Client: The target is HigB1, a probable endoribonuclease from Mycobacterium tuberculosis. Its site is a mostly helical surface bordered by loops, and the design is an 84-residue minibinder.

Target sequence: MPPPDPAAMGTWKFFRASVDGRPVFKKEFDKLPDQARAALIVLMQRYLVGDLAAGSIKPIRGDILELRWHEANNHFRVLFFRWGQHPVALTAFYKNQQKTPKTKIETALDRQKIWKRAFGDTPPI

Starting binder: MTKKELEELGWAILELFDKYGIAVINRLFAYIYKLENGGEATEEKIKKAREAFEELKKENPKPSKETKKVMAKMEKVIKKYEKR

Consultant: Every structure and outcome here is predicted, and none rests on a binding measurement.

Client: The first round changes the binder by F17G/A30V. What happens?

Consultant: The pair is strongly favored by the calculation and becomes the template, the design that later changes build on. In helix 1, F17 lies against target G10, T11 and L48. Glycine instead makes backbone hydrogen bonds to target T11 and K13, while binder D18 gains contacts with target K13, F14 and R16. Removing the ring probably lets this target loop come closer. In helix 2, V30 reaches target Q45, R46 and V49, where alanine has no lasting contact. Either change, or both, could supply the gain.

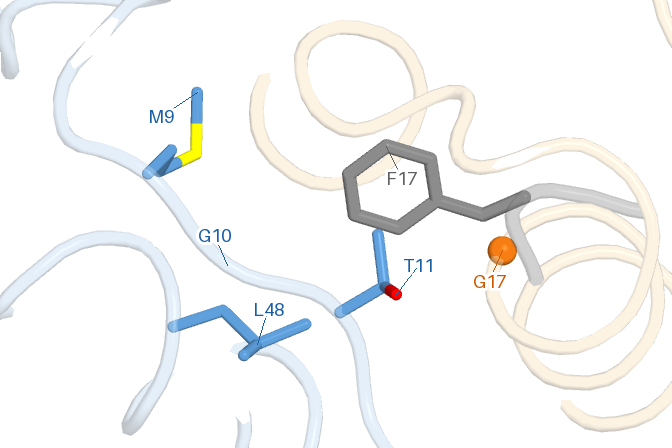
F17G near target M9, G10, T11 and L48, with the old side chain gray, the new one orange and target residues blue. Dashes in these pictures mark polar contacts in a single prediction; the text goes by what most predictions agree on, which may be fewer bonds.

Client: What about R27M/E59M?

Consultant: They are predicted to be tolerated, without benefit, so the template stays. Methionine at 27 rests on target V49 as arginine does, and M59 in helix 3 finds target P6. Binder D18, however, loses its salt bridge to target K13.

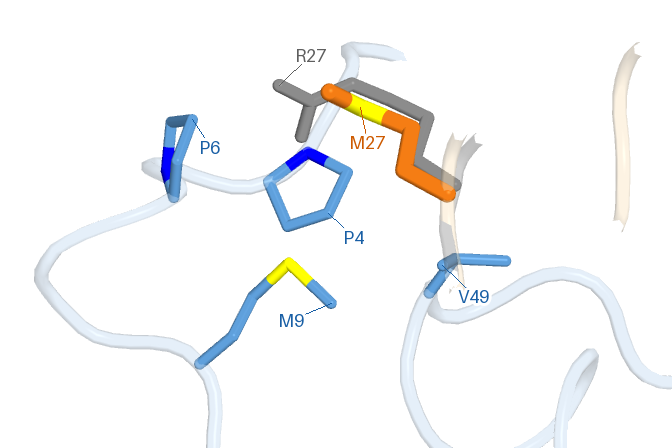
R27M beside target P4, P6, M9 and V49.

Client: How does W11E/A23Q fare?

Consultant: It is less likely to bind, by the model. W11 in helix 1 nestles among target F14, K26, F29 and I41. Glutamate keeps I41 and forms a salt bridge with K26, but leaves both phenylalanines and sits near the like charge of target D30. That seems a poor trade in a largely hydrophobic patch, though Q23, now hydrogen-bonded to the target's M9 backbone, may share responsibility.

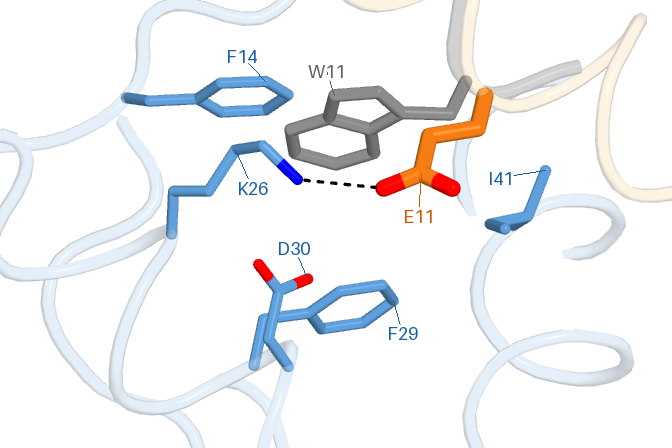
W11E among target F14, K26, F29, D30 and I41.

Client: And G17F/A23P?

Consultant: The calculation strongly disfavors this round. Phenylalanine touches target M9, T11 and L48, but glycine's backbone hydrogen bonds disappear, and binder L14 loses target W12, F14 and I41. The ring may wedge the surfaces apart. Proline, early in helix 2, only grazes target M9, which alanine contacts more fully.

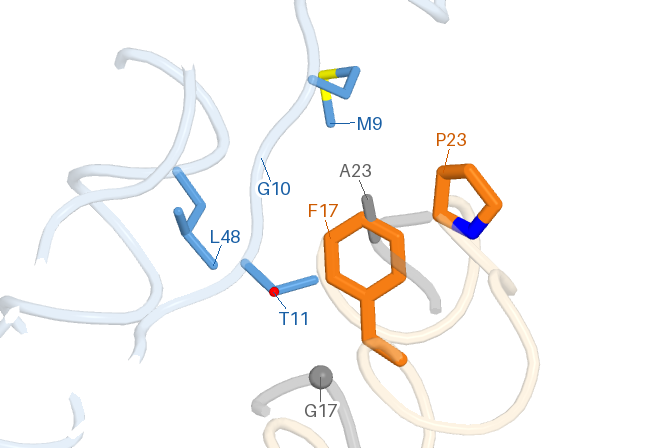
G17F/A23P with target M9, G10, T11 and L48.

Client: What does I22T/K34R do?

Consultant: It is predicted to be severely damaging. Binder loop position 22 only brushes target T11 with either side chain. R34 in helix 2 keeps lysine's salt bridge to target D51, without the close approach to the like charge of target R46. These contacts don't explain so large a loss.

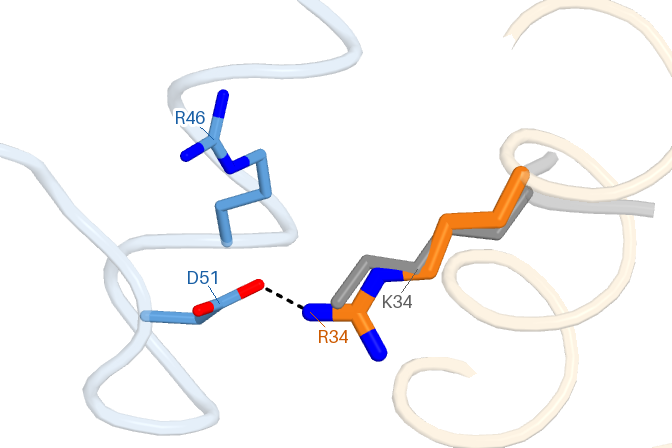
K34R next to target R46 and D51.

Client: How about R27W/K48W?

Consultant: By the model, binding is about as likely as before, and neither change is kept. W27 retains target V49 and spreads over target M1 through P4. W48 in helix 3 joins it there, where lysine has no stable partner. Chain ends are often mobile, which may be why covering this one earns nothing overall.

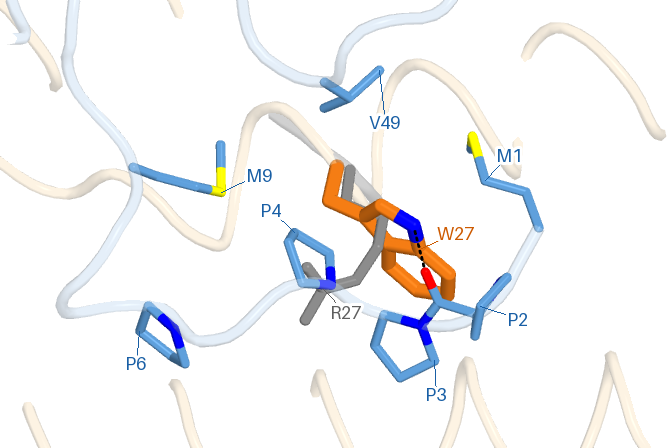
R27W with target M1, P2, P3, P4, P6, M9 and V49.

Client: What comes of I22L/A23P?

Consultant: The calculation is indifferent, so the template stands. Leucine skims target T11 much as isoleucine does, and proline shifts position 23 from target M9 to T11. Since proline is tolerated here, phenylalanine looks the likelier culprit in G17F/A23P.

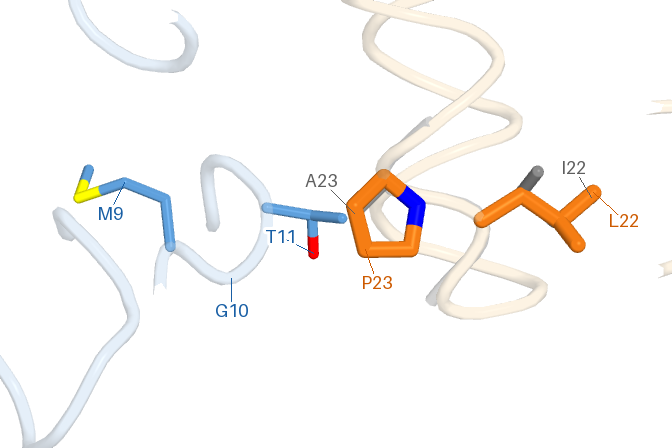
I22L/A23P near target M9, G10 and T11.

Client: And E7D/A23V?

Consultant: That combination is disfavored by the calculation. E7 in helix 1 lies against target R37 and A38 and forms a salt bridge with the arginine. Aspartate, one carbon shorter, keeps only A38, suggesting that the charge needs enough reach. V23 has just glancing contact with target M9, G10 and T11, and its share cannot be separated.

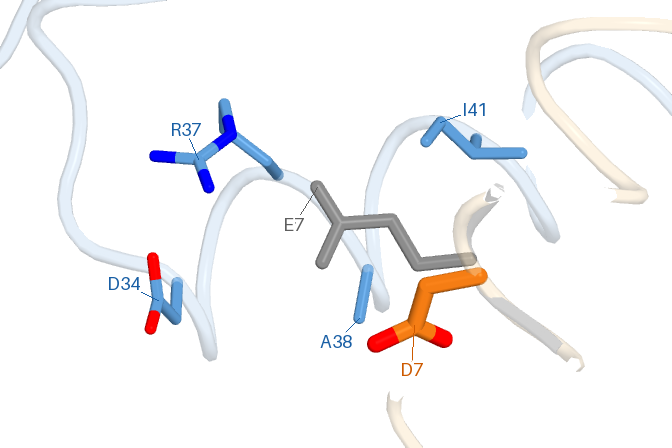
E7D facing target D34, R37, A38 and I41.

Client: What is the result for Y33M/K48S?

Consultant: Binding becomes less likely, by the model. Y33 in helix 2 leans on target V42, which methionine hardly reaches, and binder K34 loses its salt bridge to target D51. Position 48 has no lasting target contact as lysine or serine. The broad ring may help seat this end of helix 2, although the round doesn't isolate it.

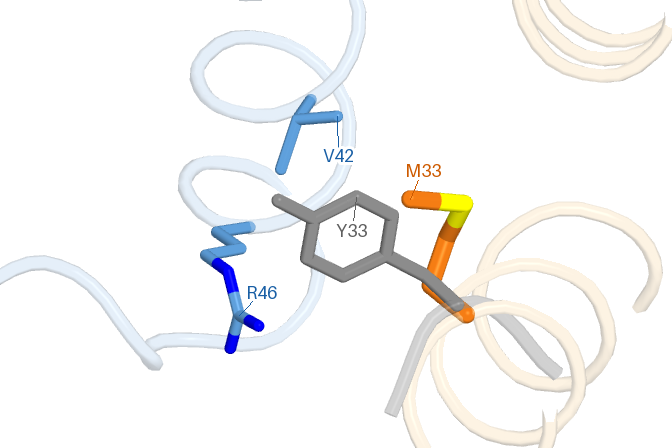
Y33M beside target V42 and R46.

Client: How does W11F/A23P compare?

Consultant: It is predicted to be damaging. Phenylalanine keeps tryptophan's target partners, F14, K26, F29 and I41, but binder L14 loses target F14. P23 again moves from target M9 to T11. Because that proline is tolerated alongside I22L, the smaller ring is the main suspect, perhaps filling the patch less completely.

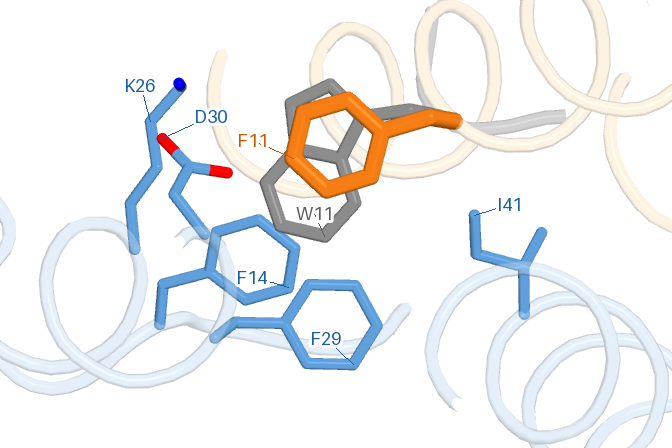
W11F among target F14, K26, F29, D30 and I41.

Client: What about G17D/I22L?

Consultant: The calculation slightly disfavors it. Aspartate touches target T11 but lacks glycine's backbone hydrogen bonds, and binder D18 loses contacts with target K13 and F14. L22 gives up isoleucine's faint contact with target T11. Even a modest side chain at 17 may hinder the loop's approach.

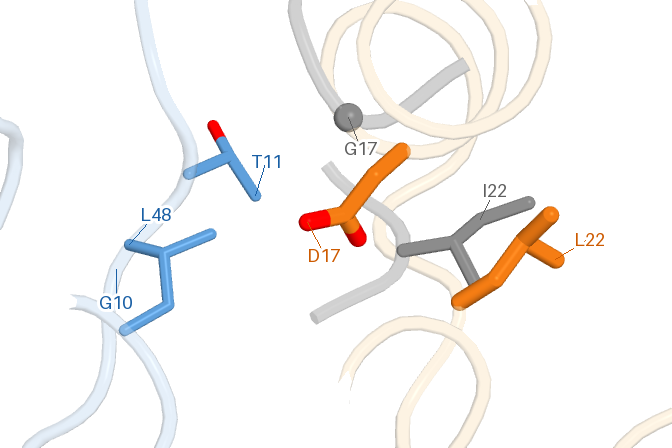
G17D/I22L with target G10, T11 and L48.

Client: And I13V/K47R?

Consultant: This pair is predicted to be slightly advantageous, and both changes enter the template. Position 13 in helix 1 only grazes target Q45 before and after, and position 47 in helix 3 has no stable target partner either way. Binder D18 even loses its salt bridge to target K13, so the contacts leave the small gain unexplained.

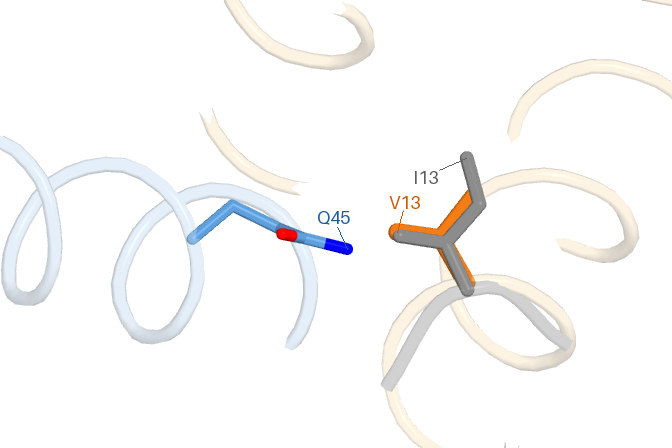
I13V near target Q45.

Client: What happens with K4E/K34A?

Consultant: It is less likely to bind than the new template, by the model. K4E removes a positive charge in helix 1 near target R37, but the glutamate finds no partner, and binder E7 loses its salt bridge to that arginine. Alanine at 34 gives up the bridge to target D51. Losing these charge pairs plausibly outweighs any relief from repulsion.

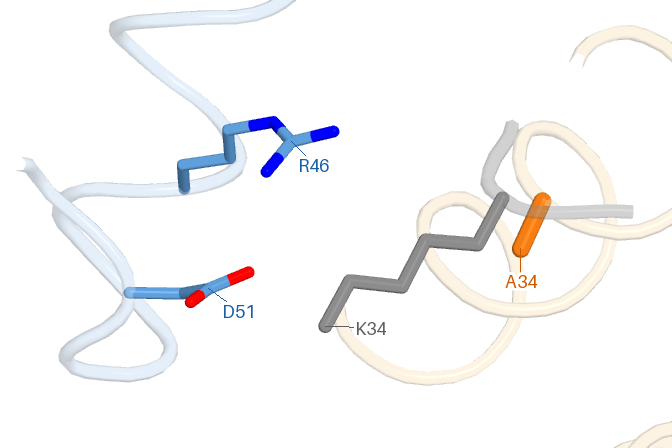
K34A next to target R46 and D51.

Client: How does G17F/K34A do?

Consultant: It is heavily disfavored by the calculation. F17 again trades backbone hydrogen bonds for contact with target M9, T11 and L48, and binder D18 loses its backbone bond to target K13. A34 cannot pair with target D51. The drop exceeds that for K4E/K34A, consistent with bulk at 17 adding its own penalty.

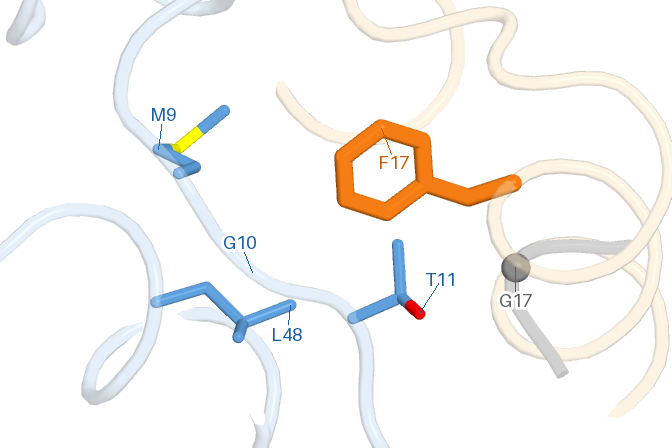
G17F against target M9, G10, T11 and L48.

Client: What about L6I/G21D?

Consultant: The model makes this design more likely to bind, and it becomes the template. L6 in helix 1 has no lasting target contact, whereas isoleucine meets target A38, I41 and V42; branching nearer the backbone may suit that hydrophobic surface. In the binder's loop, D21 replaces glycine's faint touch on target T11 with a salt bridge to target K13. Binder K3 also gains target D34, Q35 and A38, though G17 loses its bond to target K13. Neither change can be credited alone.

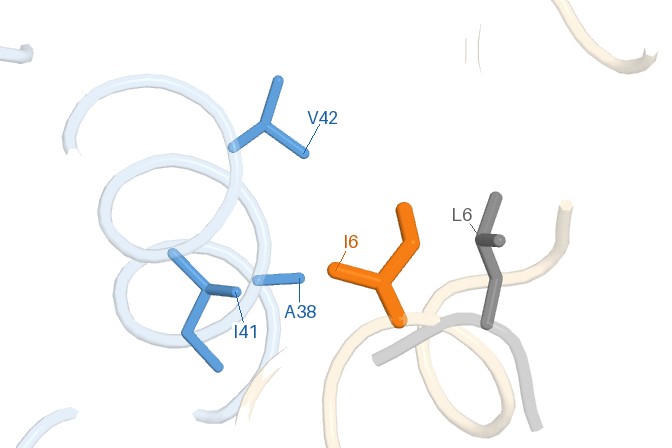
L6I facing target A38, I41 and V42.

Client: Which design is best overall?

Consultant: The one carrying L6I/I13V/F17G/G21D/A30V/K47R. The calculation strongly favors it over the start, and its interface is predicted with confidence.

Final binder: MTKKEIEELGWAVLELGDKYDIAVINRLFVYIYKLENGGEATEEKIRKAREAFEELKKENPKPSKETKKVMAKMEKVIKKYEKR

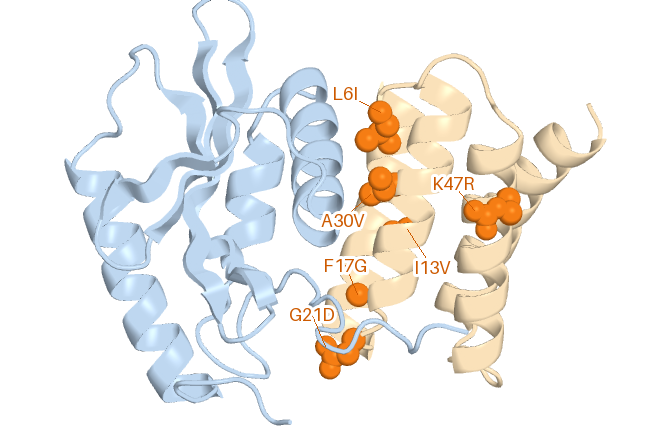
The whole final complex, with the target pale blue, the binder pale orange and side chains that differ from the start as orange spheres.

Client: So what does this target want from a binder?

Consultant: The predictions favor a hydrophobic face on helix 1: isoleucine at 6 against target A38, I41 and V42, tryptophan at 11 among the target's phenylalanines, and leucine at 14 beside it. Glycine at 17 appears to leave room for backbone bonding to the target loop. On helix 2, they favor valine at 30 and tyrosine at 33, along the target helix from V42 to V49.

Around that core they favor complementary charges: binder E7 with target R37, binder D18 and D21 with target K13, D18 also with target R16, and binder K34 with target D51.

Designs fare worse in the model with bulk at 17, a smaller or acidic residue at 11, a shorter acid at 7, methionine at 33, or alanine or arginine at 34. Extra contact with the target's N-terminus brings no predicted gain. Since the changes come in pairs, each single-position preference remains an inference.